Refining a nanobody against a Saccharibacteria deaminase domain

The site in question poses a problem of mixed chemistry. One helical face of the target offers methyl groups and greasy side chains interspersed with charges of both signs, and beside it lie loops rich in acidic residues. A binder has to cover the nonpolar surface without stranding the charges around it.

The target is a CMP/dCMP-type deaminase domain-containing protein from unclassified Candidatus Saccharibacteria, and the sequence may represent just one domain. All structures and binding effects described here are computed, not measured.

Target sequence: MMRSRDHAKLLEDAIAYTMARYEPNRHHVICVLATGRKLYRASHLDTSGGLDVCAEPIALSNAISEGDEDFVSLISVAWDGNDDTEPWVITPCGNCRQILSEYAPNLRVIIDGDTLETATIAELLPYPYSK

Starting nanobody: QVQLVESGGGLVQAGGSLRLSCAASERTLSTLVRGWFRQAPGKEREFVAAIRLLLDTTDYADSVKGRFTISRDNNKNTISLQMNSLKPEDTAVYYCAAGPPLTDDYRPEDFKHWGQGTQVTVSS

The predicted pose of the binder on its target:
């Protein structure tokens, strides 16, 4: 189980990259996926209508493409680019929860930016599709 | 909406001490790395010290190591800078800053929030 100090690093990394990479109508969410080896970062892709691609599957696919499936922890952070607002931790959407449940069943997801509380995929999706 | 307010500046004799404080109006994800910068007349704003609140780590500019100590009070959402063995070269406006820097270089452009500054004058 990843220690809270390591989760603090994921949060800081995700905040910094989300704010630095923000582009309106293109990308405003960064996912950071930690494995036993390294961090994999991905931005979501914001496109027309229902064609959006979430950041979590992209980060997962980046790790798999490098032959790294030792999935440990994940965080996603959003920001709307307004100087008057702050970034915030988000949880995976339902589609992403299903994908993560099939590929990374032991993954811990950081769900709160203040406490660094985590949840397992089973806690986030107790009754996955085709179970 | 985040406001940073410095206090504790003033006039002090060389060899003396001052303690600066910076209160943040709220704790947000963009305020988890906080620091102090300073700017002397005719010079660029330079890094002095930083604290990463979640990691509980600190960094200092070489010119102040061993003399300055950054600390925090989480209950008051405040950071402080204890400045000992002050030199005339430490004379500057000191700024509190908060942001999510991408690197350990602590560049001013990486910090989103800035205080108004407090004057520190060290007389010889």
């Amino acid at each position: 189980m990843m220690r809270s100090r390591d989760h603090a690093k994921l949060l800081e990394d995700a905040i910094a990259y989300t704010m630095a990479r923000y582009e309106p109508n293109r990308h405003h969410v960064i996912c950071v996926l930690a494995t036993g080896r390294k961090l994999y970062r991905a931005s979501h892709l914001d496109t027309s209508g229902g064609l959006d691609v979430c950041a979590e599957p992209i980060a997962l696919s980046n790790a798999i493409s490098e032959g790294d499936e030792d999935f440990v922890s994940l965080i996603s952070v959003a920001w709307d680019g307004n100087d008057d607002t702050e970034p915030w931790v988000i949880t995976p959407c339902g589609n992403c929860r299903q994908i993560l449940s099939e590929y990374a069943p032991n993954l811990r997801v950081i769900i709160d930016g203040d406490t660094l509380e985590t949840a397992t995929i089973a806690e986030l999706l107790p009754y996955p599709y085709s179970k | 909406q985040v406001q940073l307010v410095e206090s504790g500046g003033g006039l002090v004799q060389a060899g003396g001490s001052l303690r600066l404080s910076c209160a943040a109006s709220e704790r947000t994800l963009s305020t988890l790395v906080r620091g102090w910068f300073r700017q002397a007349p005719g010079k660029e704003r330079e890094f002095v010290a930083a604290i990463r609140l979640l990691l509980d780590t600190t960094d200092y500019a070489d010119s102040v190591k061993g003399r300055f100590t950054i600390s925090r009070d989480n209950n008051k959402n405040t950071i402080s800078l204890q400045m000992n063995s002050l030199k005339p070269e430490d004379t500057a406006v000191y700024y509190c800053a908060a942001g999510p820097p991408l690197t350990d270089d602590y560049r001013p452009e990486d910090f989103k929030h800035w205080g108004q500054g407090t004057q520190v004058t060290v007389s010889s």

Residues are numbered sequentially along each chain, not by an antibody scheme. Every change is in the nanobody, and target residues are labelled as such. The starting design is the current lead until a candidate outranks it.

The first candidate combines T28K and L29V in CDR1 with P100F in CDR3. T28 hydrogen-bonds to target E86, L29 nestles among target L11, I15, P87, W88 and G113, and P100 rests on target I15, A16 and M19. Predicted affinity falls sharply. The nanobody repositions, and although K28 finds target D84, S30 loses its hydrogen bonds to target E86. The smaller V29 leaves its predecessor's pocket while F100 stays on the helix, so a displaced CDR1 is a plausible cause.

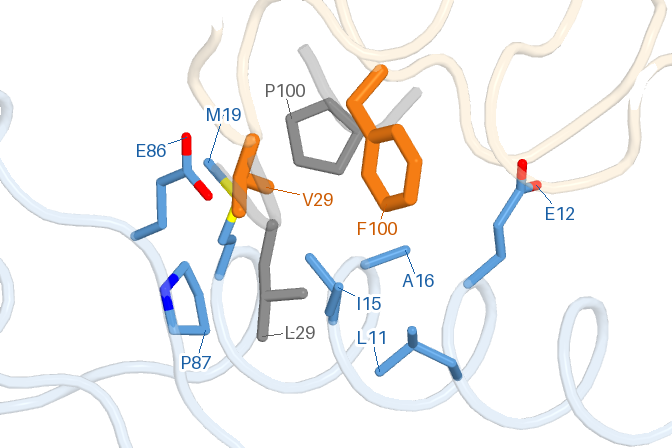
L29V and P100F near target L11, I15, A16, M19 and E86, with old side chains gray, new ones orange and target residues blue. In every panel, a dashed line is a polar contact in that particular model; some don't hold up in repeat predictions, and the text doesn't count them.

Next come S30K and T31R in CDR1, with P101L in CDR3. S30 touches target M19 and hydrogen-bonds to target E86, T31 has no lasting partner, and P101 only grazes target A16. This candidate ranks higher and becomes the current lead. In an adjusted pose, K30 and R31 both form salt bridges with target D114 and backbone hydrogen bonds with target E86. R31 also lies against target I15 and bonds to the backbone of target G113, while L101 remains peripheral. Positive charge probably suits these acidic loops, though the changes are not tested separately.

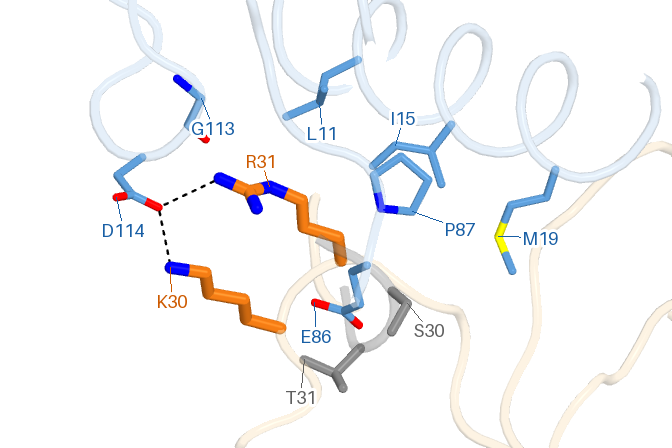
T31R and S30K with target I15, E86, G113 and D114.

L55E alters a CDR2 leucine that lies against target A8 and K9. The change is predicted to be very harmful, and no reliable binding arrangement emerges. Glutamate might seem a good partner for lysine, but it gives up nonpolar cover and may bring its charge too near target E12.

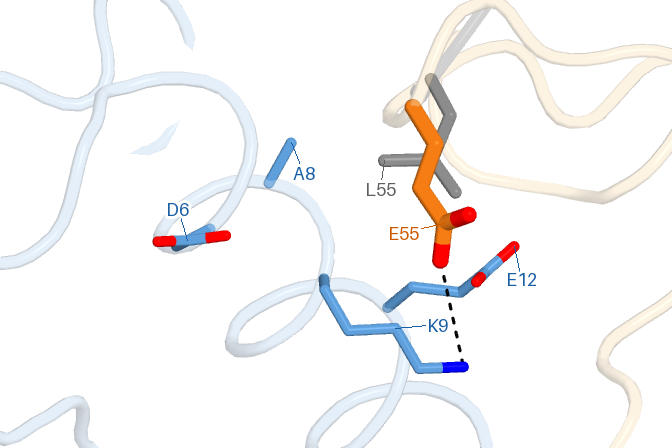
L55E beside target D6, A8, K9 and E12.

Another candidate joins L54W, P100S and L102M. L54 contacts target L11 and E12, P100 contacts target A16 and M19, and L102 contacts target A16 and A20. It underperforms badly in silico, and its placement on the target is uncertain. Reshaping so much of the surface that meets the helix may spoil the fit, but no single change can be blamed.

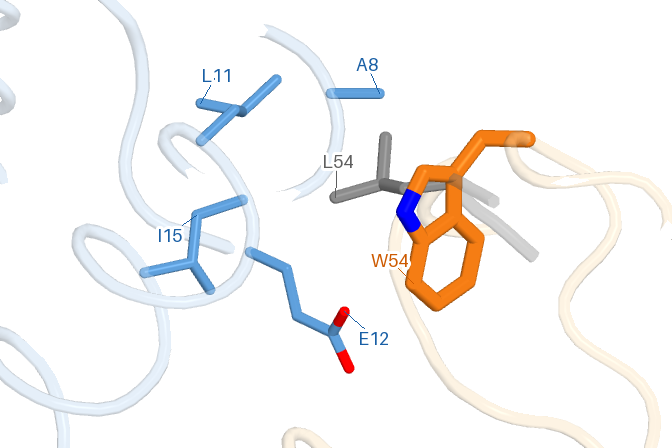
L54W with target A8, L11, E12 and I15.

R27F, L54F and L101K are tried together. R27 hydrogen-bonds to the backbone of target D84, L54 sits on target L11 and E12, and L101 skims target E12 and A16. The candidate ranks far lower. F54 reaches target A8, L11 and L116, and K101 touches target E12, but F27 finds no partner and L32 loses its backbone bond to target E86. The new contacts apparently cannot make up for the lost hydrogen bonds.

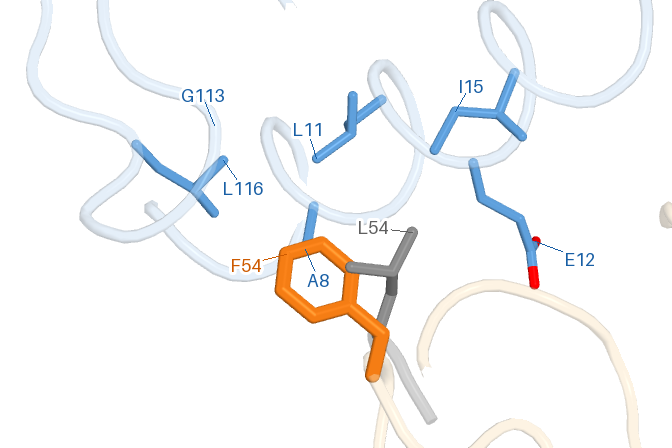
L54F among target A8, L11, E12 and L116.

T103D replaces a CDR3 threonine that has no persistent contact with the target. Predicted affinity rises, and the change is carried forward. D103 hydrogen-bonds to target Y17, as a carboxylate readily does with a tyrosine hydroxyl. L102 now touches that tyrosine too, and D104 pairs with target K9, so the new bond may help seat the whole loop.

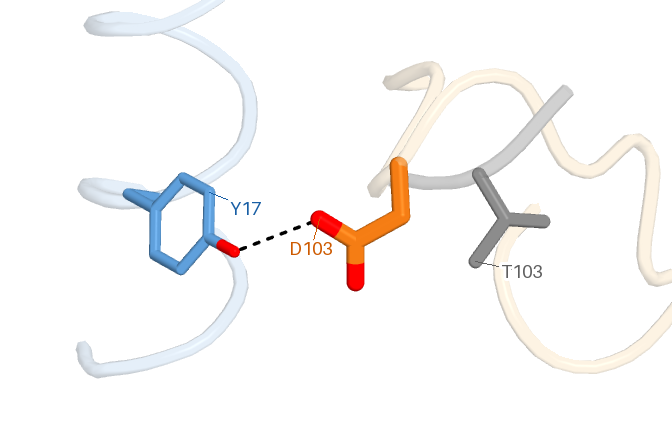
T103D next to target Y17.

L32Y changes a CDR1 leucine that contacts target M19 and E86 and bonds to the latter through its backbone. Predicted affinity drops steeply. Y32 touches the same residues, but the backbone bonds from positions 30, 31 and 32 to target E86 disappear. The larger ring probably pushes the loop out of hydrogen-bonding alignment.

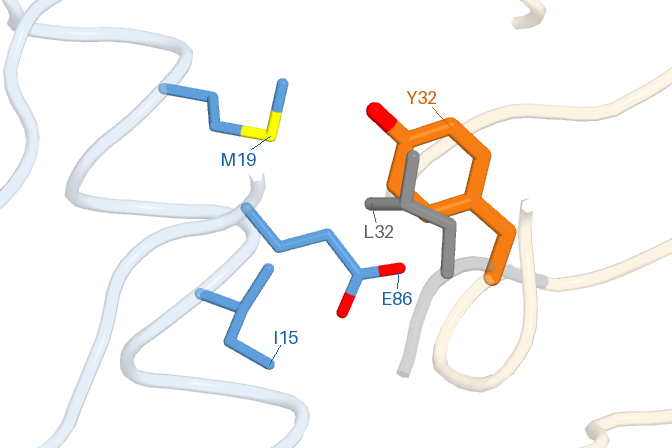
L32Y with target I15, M19 and E86.

The following candidate carries L29P, K30S and P100F. In the current lead, L29 brushes target E86, K30 engages target E86 and D114, and P100 covers target A16 and M19. It ranks much lower. P29 touches target E86, S30 hydrogen-bonds to it, and F100 adds contact with target I15. However, position 30 loses its salt bridge and L32 its backbone bond, which suggests that disturbing CDR1 costs more than the ring provides.

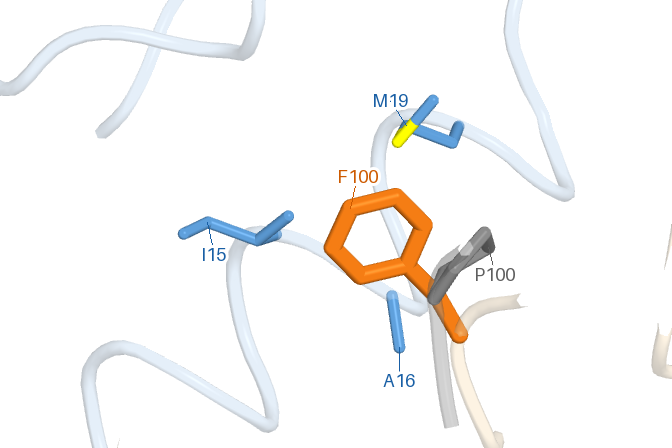
P100F against target I15, A16 and M19.

K30R and R31D are combined with H113Y in CDR3. K30 and R31 share target E86 and D114, while H113 leans on target D83. The set is predicted to be strongly harmful. The nanobody moves, R30 turns toward target M19, P87 and the backbone of D83, and neither D31 nor Y113 holds a contact. Placing an acid among acidic target residues is a likely contributor.

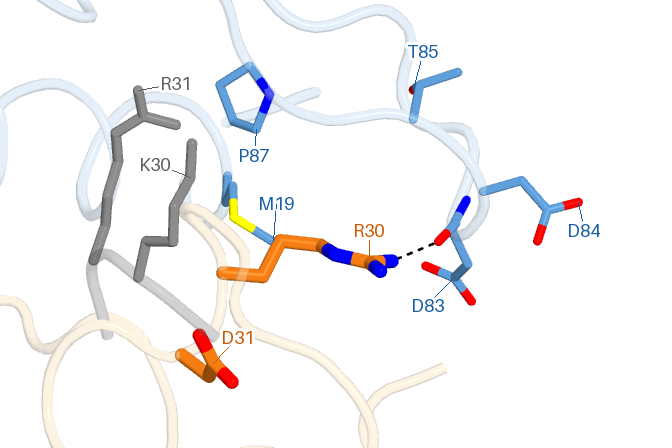
K30R and R31D near target M19, D83 and P87, with the lead superimposed on the candidate's pose.

L29E, L102Y and D103E form the next set. L29 lightly touches target E86, L102 spans target A16, Y17 and A20, and D103 bonds to target Y17. The candidate falls far behind in silico, with no dependable pose. E29 could be repelled by the acidic loop, and the larger CDR3 side chains could crowd the helix, but both explanations are conjecture.

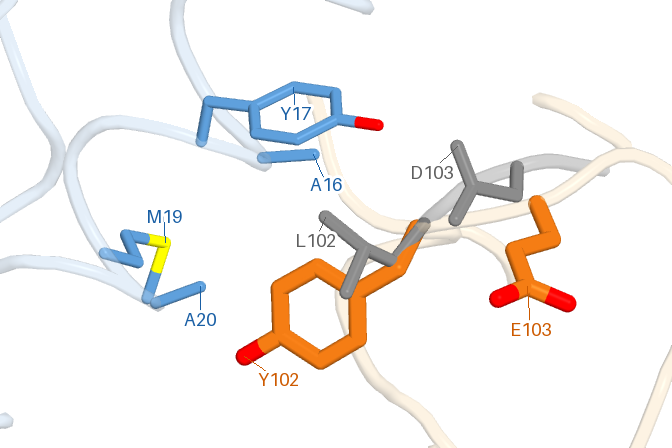
L102Y and D103E by target A16, Y17, M19 and A20.

R52Y, L55M and L102I span CDR2 and CDR3. R52 forms a salt bridge with target E12, though it also lies near the like-charged target K9. L55 contacts target A8, K9 and E12, and L102 contacts target A16, Y17 and A20. Predicted affinity falls heavily, and the complex cannot be modelled with confidence. Losing the salt bridge may matter, as may the altered shapes of the nonpolar side chains.

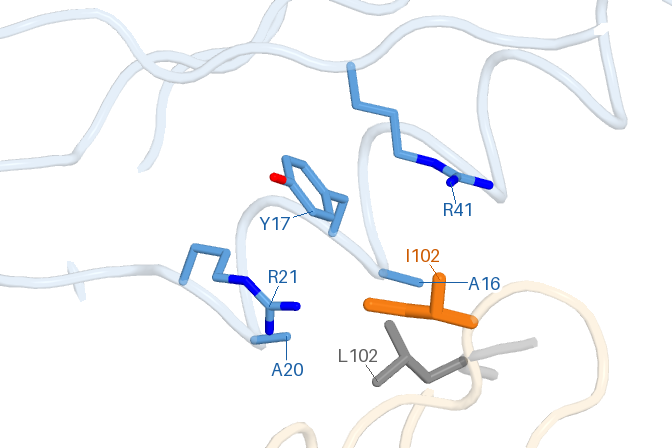
L102I with target A16, Y17, A20, R21 and R41.

L29P and P100F return, now with K30V. As before, L29 grazes target E86, K30 engages target E86 and D114, and P100 lies on target A16 and M19. The candidate ranks far below the current lead. V30 makes only a glancing contact, P29 and F100 touch the same residues as last time, and L32 again loses its backbone bond. Serine and valine both forgo the lysine's salt bridge, but the shared changes could also explain both results.

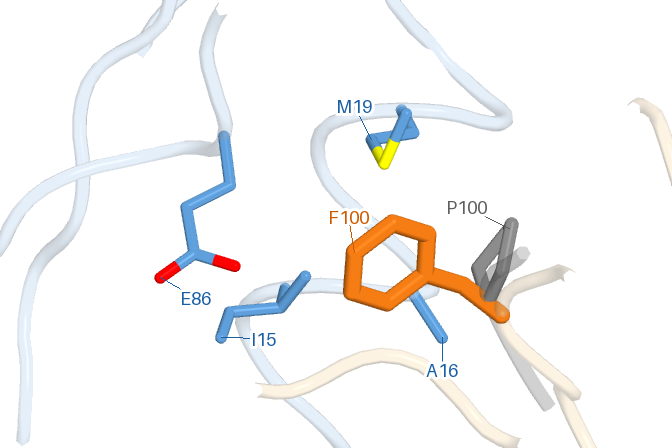
P100F with target I15, A16, M19 and E86.

D104G, D105R and K112R all lie in CDR3. D104 pairs with target K9 but sits close to the like-charged target E12, D105 has no stable contact, and K112 touches target M19. This candidate outperforms the current lead in silico and replaces it. R112 keeps target M19, adds target W79 and forms a salt bridge with target D83, a setting that suits arginine's flat, charged tip. G104 and R105 make no lasting contacts, although removing acids near an acidic surface may also help.

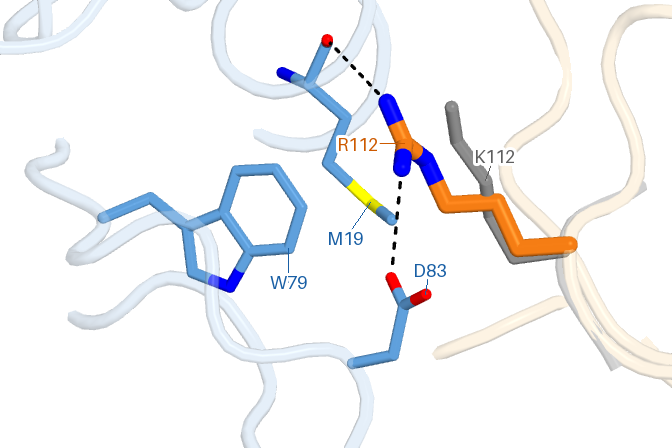
K112R with target M19, W79 and D83.

R52V substitutes the CDR2 arginine that pairs with target E12. Predicted affinity falls. V52 scarcely reaches the glutamate, and a new backbone bond from L101 to target E12 does not appear to compensate. Because this change is made alone, it supports a useful role for the arginine and its salt bridge.

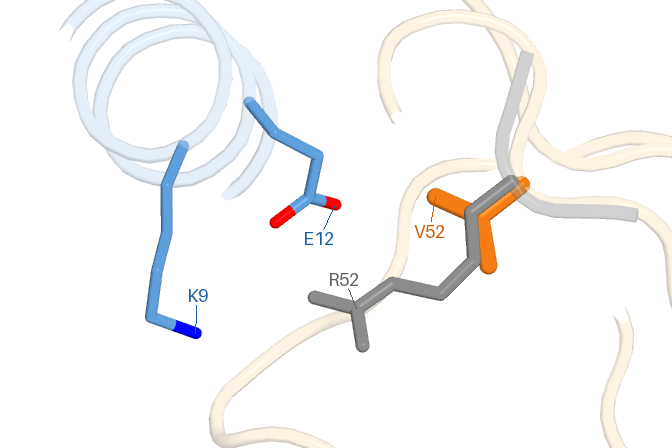
R52V near target K9 and E12.

R31D is now tested by itself. R31 contacts target I15, E86 and G113 and forms a salt bridge with target D114. The change is predicted to be severely harmful. D31 holds no contact, the nanobody shifts, and the bonds from V2 and T28 to target D84 and from K30 to target E86 vanish. Reversing this charge probably removes an anchor and adds repulsion at once.

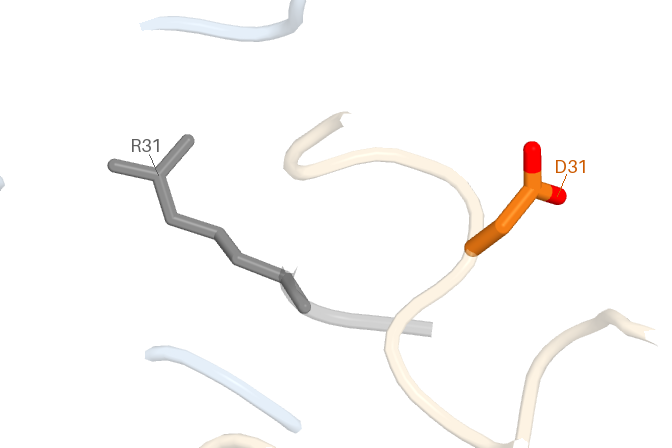
R31D, with the lead superimposed on the candidate's pose and no target residue close enough to draw.

L29I, R52K and L101F each keep the broad character of the old residue. L29 rests on target E86, R52 pairs with target E12, and L101 skirts target E12 and A16. The candidate ranks far lower. K52 retains the salt bridge, F101 touches target E12, and I29 eases away from target E86. These modest differences do not explain so large a predicted loss.

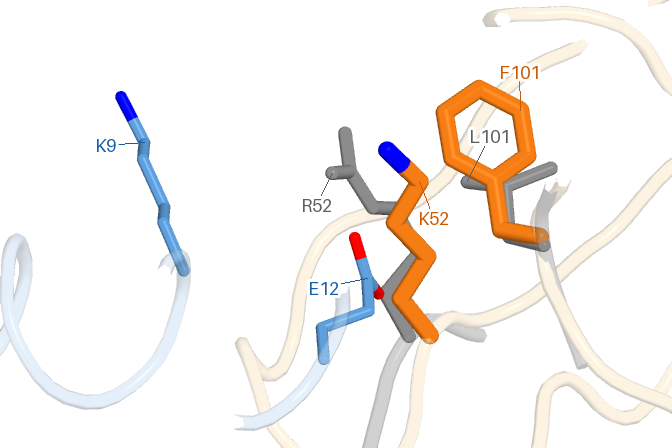
R52K and L101F beside target K9 and E12.

L32P, L54S and L102P alter a leucine in each CDR. L32 contacts target M19 and E86, L54 contacts target L11 and E12, and L102 contacts target A16, Y17 and A20. Predicted affinity plunges, and no trustworthy pose is found. Proline lacks the backbone NH that L32 can offer target E86, and serine covers little nonpolar surface, so several losses may add together.

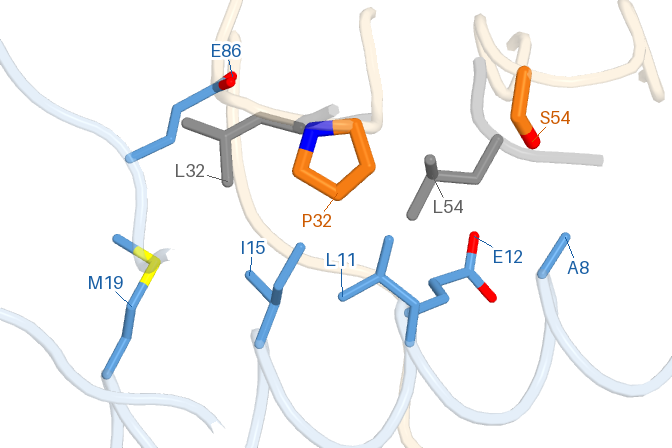
L54S and L32P near target L11, E12, M19 and E86, with the candidate laid onto the lead's pose.

L32I, P100V and L101D make up another candidate. L32 engages target M19 and E86, P100 sits on target A16 and M19, and L101 is at the fringe of target E12 and A16. It underperforms in silico. V100 preserves the proline's contacts and D101 stays marginal, but I32 loses target M19 and the backbone bond, and D103 lets go of target Y17. Isoleucine's branching near the backbone may fit poorly, though its effect is not isolated.

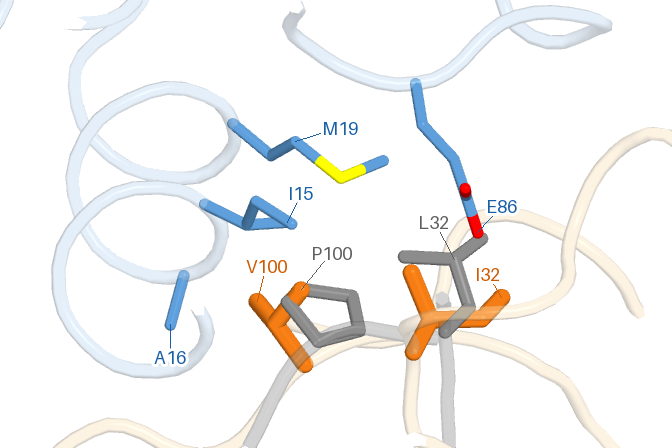
L32I and P100V with target I15, A16, M19 and E86.

The best design overall carries S30K, T31R, P101L, T103D, D104G, D105R and K112R. It ranks far above the starting nanobody, and its interface is predicted with confidence.

Final nanobody: QVQLVESGGGLVQAGGSLRLSCAASERTLKRLVRGWFRQAPGKEREFVAAIRLLLDTTDYADSVKGRFTISRDNNKNTISLQMNSLKPEDTAVYYCAAGPLLDGRYRPEDFRHWGQGTQVTVSS

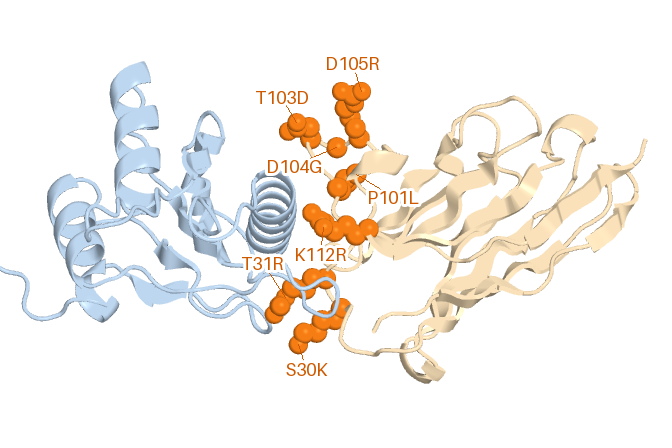
The final complex, with the target pale blue, the nanobody pale orange and side chains that differ from the start as orange spheres.

For this target, the predictions favor positive side chains facing the acidic loops: K30 and especially R31 toward target D114, and R112 toward target D83 and W79. They also favor a CDR1 backbone that can hydrogen-bond to target E86 from positions 30 to 32, with leucine at 32. Along the helix, the preferred design lays L54, L55, P100 and L102 over the nonpolar surface, while R52 pairs with target E12 and D103 bonds to target Y17.

The clearest things to avoid, judging from changes modelled alone, are an acid at 31 or 55, a bulky ring at 32 and a small nonpolar residue at 52. Aromatic residues at 54, 100 and 102 appear only in lower-ranked combinations, so the case against them is less direct.